# Designing a nanobody against a Caulobacter polyketide cyclase / dehydrase and lipid transport protein

Target sequence: MILETEIDIAAPPTKVWRTLSEFGAYPRWHPHWEIEGVPVQGARLYIRIGSNPEKRMRVRARVIGMAPGEEVAFRSGPFFARSYEYFRLEPSKRGTLLRHTNEITGLAALQFKFKEEYEKLVRIYDFRLEALAKYVTTSTPLKAVARSRPRTRI

Starting nanobody, numbered sequentially like the target: QVQLVESGGGLVQPGGSLRLSCAASGFTFSNYDMAWFRQAPGKEREGVSWLGSKYDPPTYVDSVKDRFTISRHNANNTVYLQMNMLKPEDTAIYYCAALRIFPDYGVIFVLHYWGQGTQVTVSS

Co-folded model of the target and the binder:
């Protein structure tokens, strides 16, 4: 099974790439993931996944693609139920076109024969890409907010 | 201490039938999907049938559809594979598997346990 989603982001490709490739910063924008590991081809990762940060499940993954400024890709799951995710970006008239390709194989693919399960996954991926777009287009640094007036208000 | 023990394999003529059983222990059986896999000599292990823990319709690989029937008996912690109209191509070691698949936002986590396998040979 292959599922593709995309979003055109009003931000330069370098900013979008930095956000995708800074694995330690994922909690700042990603609604479901925290990544443990380095952004290097072939690296082993753990992805802590779930909507509640206090109850996330820790999943083994691997970096299977790393082309700076162009692609980052992940593999998870055992030989009979694998997920491959490719995040590819290119310049667009508005800034950056980001494409997410998810290939799901084996027994895991059987779950998505049901339309409702497939549609849930589409909604999750759209939500995730929108969260990235919102983060990169909201350009205000957090330190500017944190330091502006904490003592004058108190 | 998880155990899956397959039984019911053997030698059978083409067109014959066998019933495989898989007895499970050491985990909450009703929470797991049950599956049969097989491995023919010189080939990779392949999925045969899958039965969900929530009474979803069973799934079969196309080559066994309408010939094989998967079922489970939660009271006995047992999963079955009824194999009818057996062909020489069905010759393999058959493995029982207990699975919990977590569809988690583009990544897949699978708790999985395997039996030791039972030989099925279809020959004249």
């Amino acid at each position: 099974m292959i599922l593709e989603t995309e979003i055109d982001i009003a931000a330069p490709p370098t900013k979008v790439w930095r956000t995708l490739s800074e694995f330690g910063a994922y909690p700042r924008w990603h609604p479901h993931w925290e990544i443990e590991g380095v952004p290097v081809q072939g690296a082993r990762l753990y992805i802590r996944i779930g909507s509640n940060p206090e109850k996330r499940m820790r999943v083994r993954a691997r970096v299977i693609g790393m082309a700076p400024g162009e692609e980052v890709a992940f593999r998870s799951g055992p030989f009979f139920a694998r997920s491959y995710e490719y995040f590819r970006l290119e310049p667009s008239k508005r800034g950056t076109l980001l494409r997410h390709t998810n290939e799901i194989t084996g027994l895991a693919a059987l779950q998505f024969k049901f339309k409702e399960e497939y549609e849930k996954l589409v909604r999750i991926y759209d939500f995730r890409l929108e969260a990235l777009a919102k983060y990169v287009t909201t350009s205000t640094p957090l330190k500017a907010v944190a330091r502006s007036r904490p003592r004058t208000r108190i | 201490q998880v155990q899956l023990v397959e039984s019911g394999g053997g030698l059978v003529q083409p067109g014959g039938s066998l019933r495989l059983s898989c007895a499970a222990s050491g985990f909450t059986f009703s929470n797991y999907d049950m599956a049969w896999f097989r491995q023919a000599p010189g080939k990779e292990r392949e999925g045969v049938s899958w039965l969900g823990s929530k009474y979803d319709p069973p799934t079969y690989v196309d080559s066994v559809k309408d010939r094989f029937t998967i079922s489970r008996h939660n009271a006995n912690n047992t999963v079955y594979l009824q194999m009818n109209m057996l062909k020489p191509e069905d010759t393999a070691i058959y493995y029982c598997a207990a699975l919990r698949i977590f569809p988690d936002y583009g990544v897949i986590f699978v708790l999985h346990y395997w039996g030791q396998g039972t030989q099925v040979t279809v020959s004249s």

All structures and binding outcomes here are computer predictions, with no laboratory measurement behind them.

## CDR3 and the target's strands

What's the likely effect of V107L? Likely a loss in binding relative to the starting design, which serves as the reference. The nanobody's V107, in CDR3, rests against target strand residues W33, I49, V59 and S76. With leucine there, no reliable binding pose emerges. Leucine is just as hydrophobic but reaches farther, so the space may only suit something compact.

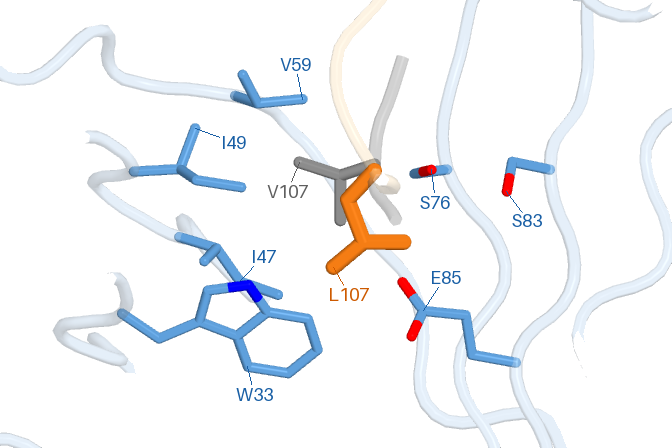
V107L beside target W33, I49, V59 and S76, with the old side chain in gray, the new one in orange and the target in blue. Only one of the repeated predictions is pictured each time, with dashes for its possible hydrogen bonds; the text follows the consensus of the predictions, so the two can differ.

## The CDR2 and CDR3 loops

What's W50E + L99V + I101S likely to do to binding? Likely diminish it, and the complex can no longer be modelled with confidence. In the reference, the nanobody's W50 (CDR2) and I101 (CDR3) cover the target helix around L107 and Q111, while its L99 meets target F80. A charge, a shorter side chain and a small polar group plausibly strip away hydrophobic cover, though their effects can't be separated.

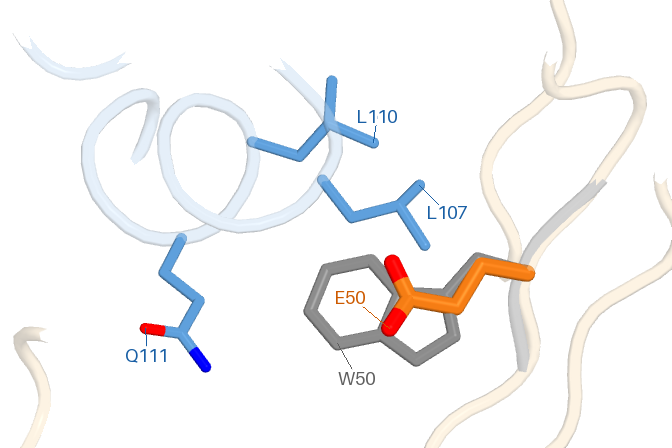
W50E near target L107, L110 and Q111, with the variant laid onto the reference pose.

Can I order F102N + Y105D + G106L without worrying about losing binding? No, binding likely drops, and no dependable pose is found. The nanobody's F102 only grazes target M57, but its Y105 lies against target H32, I49, G50 and I124, and its G106 backbone hydrogen-bonds to target S83 and Y125. Aspartate trades a broad ring for a charge, and leucine may crowd a close backbone approach. Either could be responsible.

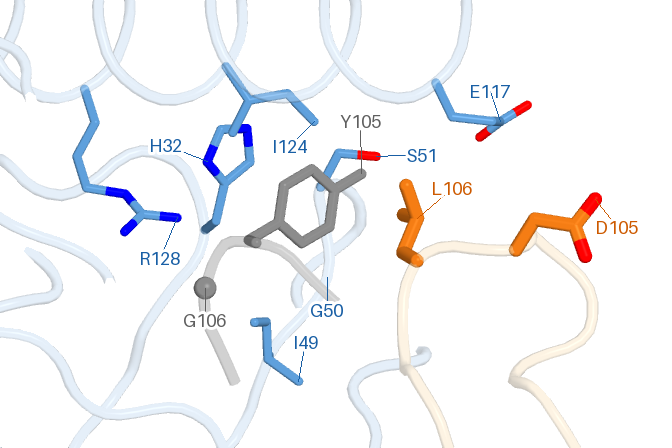
Y105D and G106L, overlaid on the reference pose, near target H32, I49, G50, I124 and R128.

Does G52P leave binding unchanged? No, predicted binding goes down, with the pose left uncertain. The nanobody's G52, in CDR2, has no lasting contact with the target, so the contacts don't explain this. Proline restricts the backbone and may alter the loop's shape in this particular sequence.

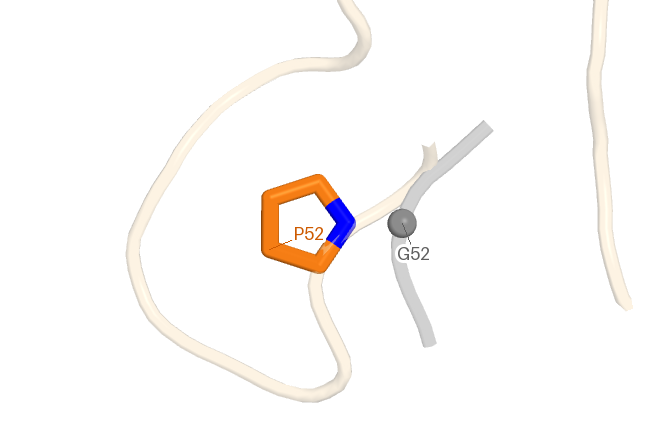
G52P, with no target residue close enough to be drawn.

If the W50N + I101Y variant were made, would it lose grip on the target? Yes, its grip is predicted to loosen, and it settles into no convincing pose. Both nanobody positions normally touch target L107 and Q111. Asparagine offers much less nonpolar surface than tryptophan, and tyrosine may be too bulky to replace isoleucine, but neither is tried alone.

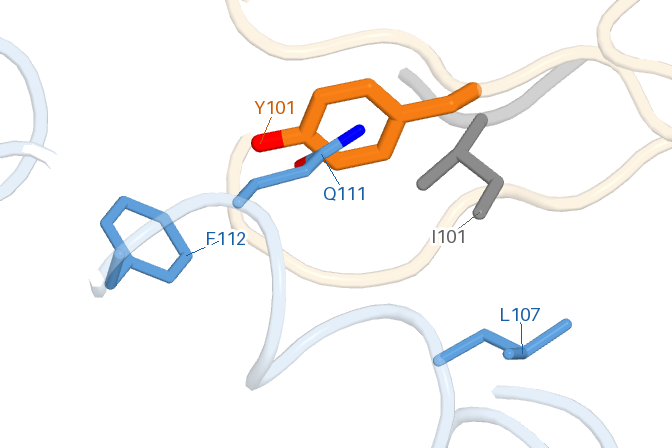
I101Y, superimposed on the reference pose, next to target L107, Q111 and F112.

How does predicted affinity respond to T59S + F102Y + Y105G? It falls, and the binding mode is unresolved. In CDR2, serine lacks the methyl group of T59, which touches target L110. In CDR3, the marginal F102 gains a hydroxyl and Y105 loses its whole side chain. That ring has the broadest contacts of the three, making it the natural suspect.

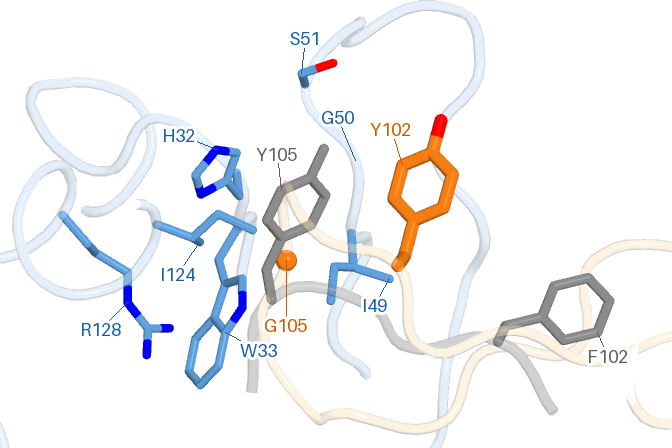
Y105G and F102Y, with target H32, W33, I49, G50, I124 and R128.

## The middle of CDR3

What's the likely effect of P103F + Y105F? Likely a large gain in binding. The nanobody's P103 touches only target F112, whereas phenylalanine also reaches target I104 and L121, apparently filling a hydrophobic recess. The nanobody's F105 keeps the tyrosine's packing partners and its backbone hydrogen bond to target W33, but loses the one to R128. The added contacts point toward position 103, although the pair is only tried together. Both changes enter the reference.

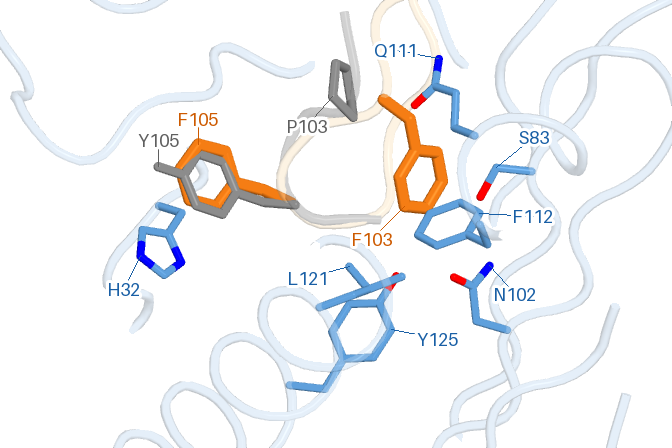
Y105F and P103F among target H32, Q111, F112, L121 and Y125.

What's F105M likely to do to binding? Likely diminish it sharply. Of the ring's four packing partners on the target, methionine keeps only H32, and the backbone hydrogen bond switches from target W33 to R128. Nearby, the nanobody's G106 loses its bond to target S83 and its V107 leaves target V59, though its I101 picks up target Q111. A flat, rigid ring seems to support this loop in a way a flexible chain cannot.

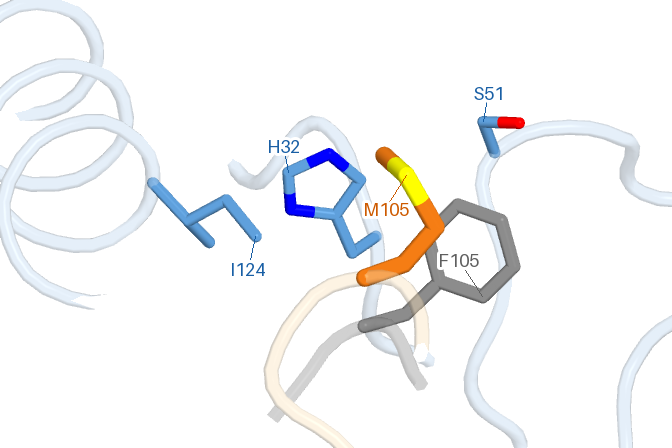
F105M near target H32, S51 and I124, with the old binder laid onto the new pose.

## CDR3 along the strands and loops

Can I order I101N + I108V + F109Q without worrying about losing binding? No, binding is expected to drop. Where the nanobody's I101 meets target L107 and A108, asparagine hardly reaches L107. Valine at 108 keeps most contacts but loses target A108, and glutamine at 109 keeps target V59 but loses M57. The nanobody's H112 also comes off target F80. Each change gives up nonpolar surface, so the cost may be shared.

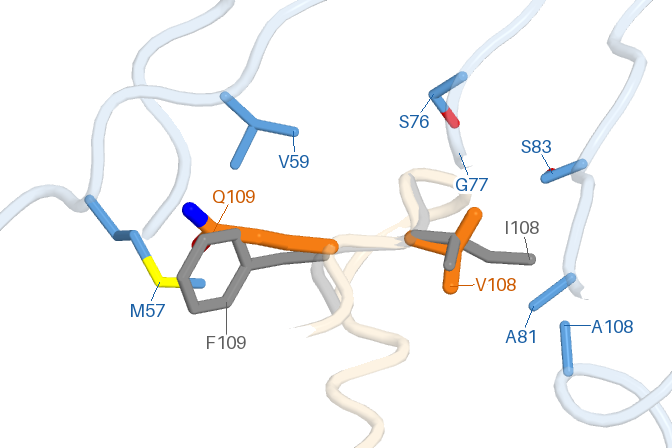
I108V and F109Q with target M57, V59, S76, A81, S83 and A108.

Does I108L leave binding unchanged? No, predicted binding goes up. Leucine holds on to target R82, S83 and A108, yet gives up G77, A81 and the backbone hydrogen bond to S76.

Elsewhere, the nanobody's I101 gains target Q111, its F109 gains target I49, and its G106 bonds to target Y125 instead of S83, while its F105 loses the bond to target W33. With such mixed trades, the contacts offer no simple explanation. Moving the side chain's branch away from the backbone may let the whole loop sit more comfortably. The reference now carries L108.

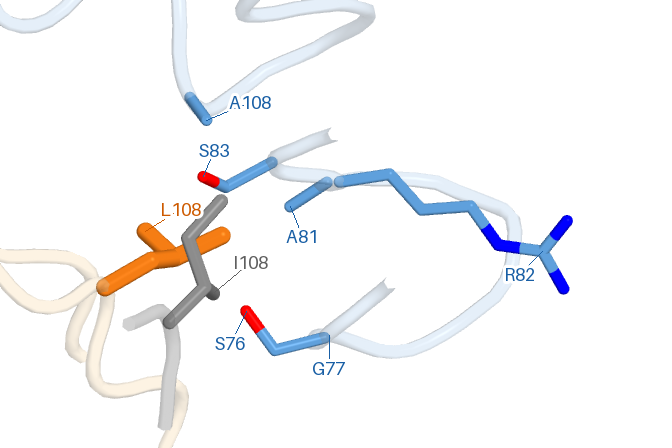
I108L beside target S76, G77, A81, R82, S83 and A108.

If the D56Y + D104W + G106W variant were made, would it lose grip on the target? Yes, its modelled grip loosens greatly. In CDR2, Y56 trades a faint contact with target K113 for packing against F114. In CDR3, W104 presses on target I49 and M57, which aspartate only skims. W106 replaces the bond to target Y125 with one to the backbone of I124, and spreads over target residues including H32, W33, F127 and R128.

The nanobody's F105 even regains its bond to target W33, so contacts alone don't account for the result. Three large rings may introduce crowding or strain that outweighs the added surface.

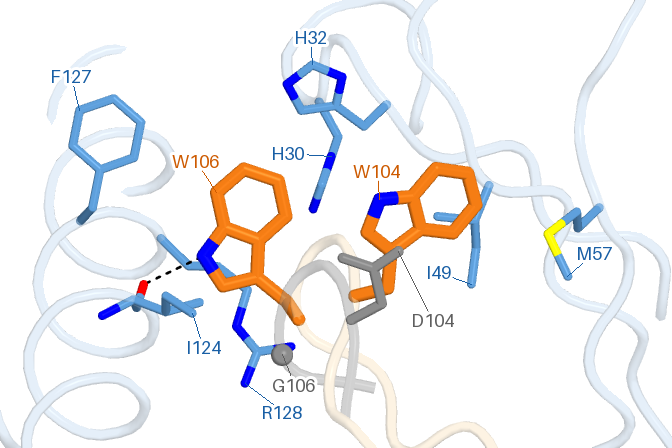
G106W and D104W with target H32, I49, M57, I124, F127 and R128.

How does predicted affinity respond to V110W? It falls steeply. The nanobody's V110 nestles against P78 and F80 in a target loop, while tryptophan touches G77 and P78 and misses F80. The large ring probably cannot fit where valine does, sacrificing contact with a target residue that several nanobody side chains gather around.

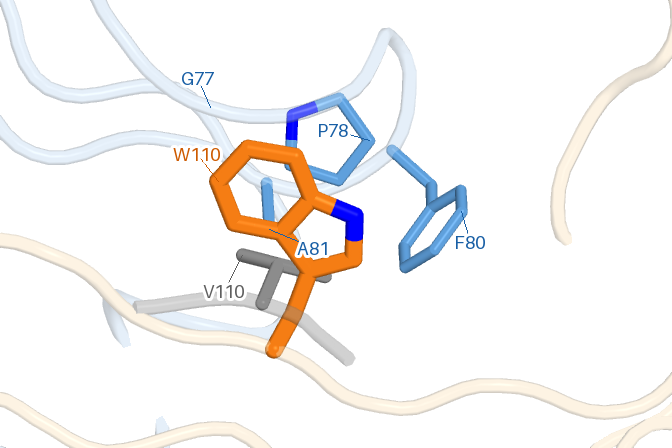
V110W against target G77, P78, F80 and A81.

What's the likely effect of F103Y + F105L + G106N? Likely a large loss in binding, with no trustworthy pose. Tyrosine would bring a hydroxyl toward the nonpolar target residues I104, F112 and L121. Leucine removes the ring lying along target H32, I49, G50 and S51, and asparagine adds bulk where glycine bonds to target Y125. Any of these could contribute.

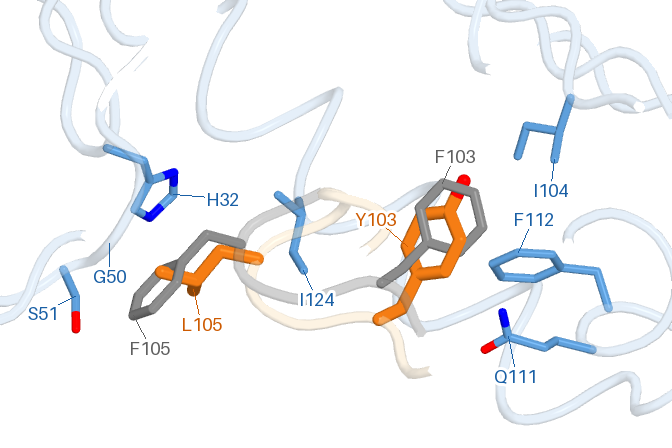
F105L and F103Y near target H32, G50, S51, I104, F112 and I124.

## CDR2 and the flanks of CDR3

What's G52P + D56S + F109V likely to do to binding? Likely enhance it. The nanobody's S56 hydrogen-bonds to target K113, which aspartate only brushes despite its opposite charge. Its V109 keeps target M57 but releases I49 and V59, and its D104 takes over from F105 in touching target I49.

Proline at 52 still makes no stable contact. It lowers predicted binding on its own in the starting design, so its effect may depend on the surrounding sequence, or its partners may outweigh it. All three changes pass into the reference without individual credit.

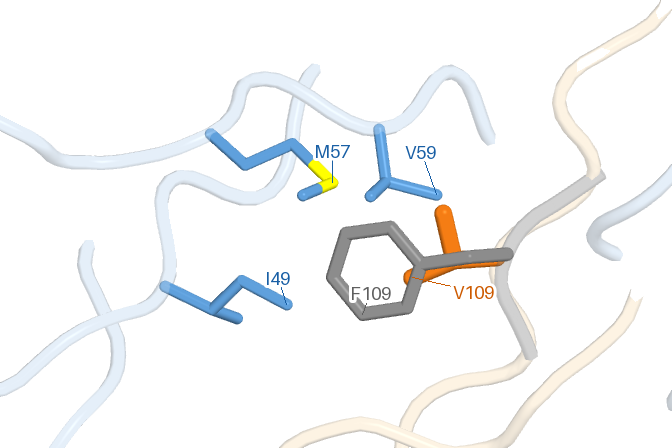
F109V beside target I49, M57 and V59.

Can I order W50H + L99M + V109I without worrying about losing binding? No, binding likely drops a long way. The changed positions keep their partners: H50 touches target L107 and adds F80, M99 stays on target F80, and I109 stays on target M57. However, the nanobody's I101 swaps target Q111 for A81, and its D104 loses target I49. These modest shifts don't readily explain so large a drop, though histidine's smaller, more polar ring may cover the helix less well.

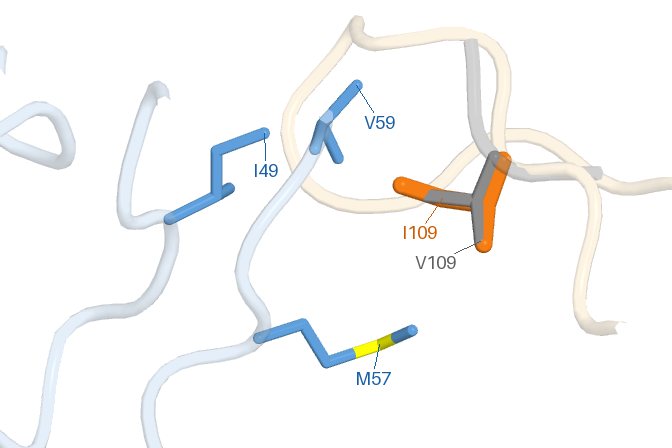
V109I near target I49, M57 and V59.

Does I101P leave binding unchanged? No, predicted binding goes down markedly. The nanobody's I101 spans target L107, A108 and Q111, but proline reaches only Q111. Its F103 gains a contact with target S83, evidently too little to compensate. Proline probably both uncovers the helix and constrains CDR3.

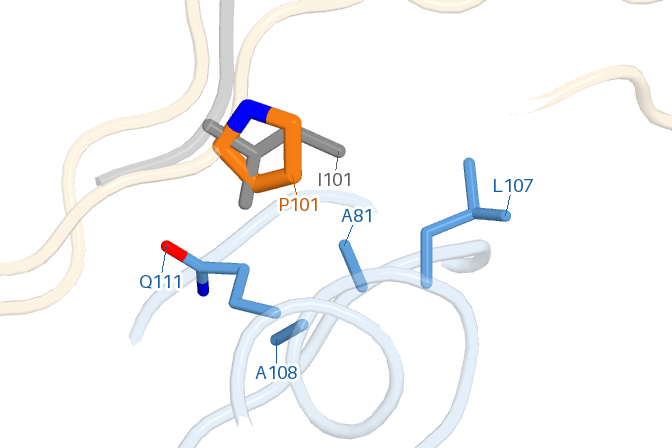
I101P with target A81, L107, A108 and Q111.

## The interface as a whole

The best design carries G52P + D56S + P103F + Y105F + I108L + F109V. It has a confidently modelled interface and is predicted to bind far better than the starting nanobody.

Its sequence is: QVQLVESGGGLVQPGGSLRLSCAASGFTFSNYDMAWFRQAPGKEREGVSWLPSKYSPPTYVDSVKDRFTISRHNANNTVYLQMNMLKPEDTAIYYCAALRIFFDFGVLVVLHYWGQGTQVTVSS

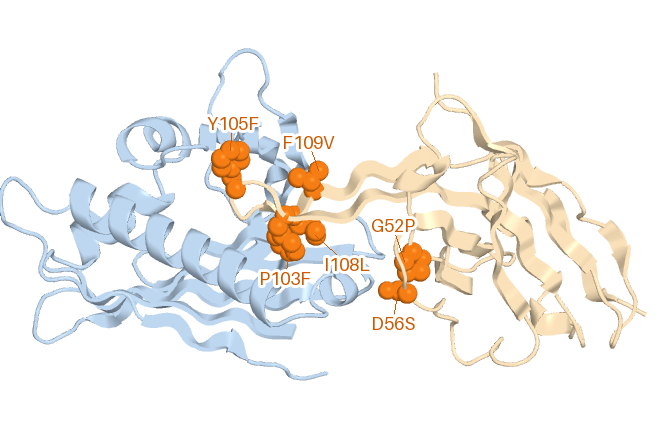
The whole final complex, with the target pale blue, the nanobody pale orange and the side chains that differ from the start as orange spheres.

The predictions favor a closely fitted, mostly hydrophobic CDR3. That means a ring at 105 against target H32 and G50, small valines at 107 and 110, and leucine over isoleucine at 108. They also favor isoleucine at 101 against the target helix at L107, A108 and Q111.

Other preferences rest on combined changes and are less certain: phenylalanine at 103 facing target I104, F112 and L121, glycine at 106, tryptophan at 50, valine at 109, and serine at 56 bonding to target K113. The nanobody's L99 and H112 and its framework residues F37, R45 and W114 cover target F79 and F80, but none is tested alone.

The predictions argue against enlarging the snug valines at 107 and 110, removing the ring at 105, placing proline at 101, or making the hydrophobic contact positions polar. Several added aromatic rings also fare poorly, so this target appears to reward fit more than sheer contact area.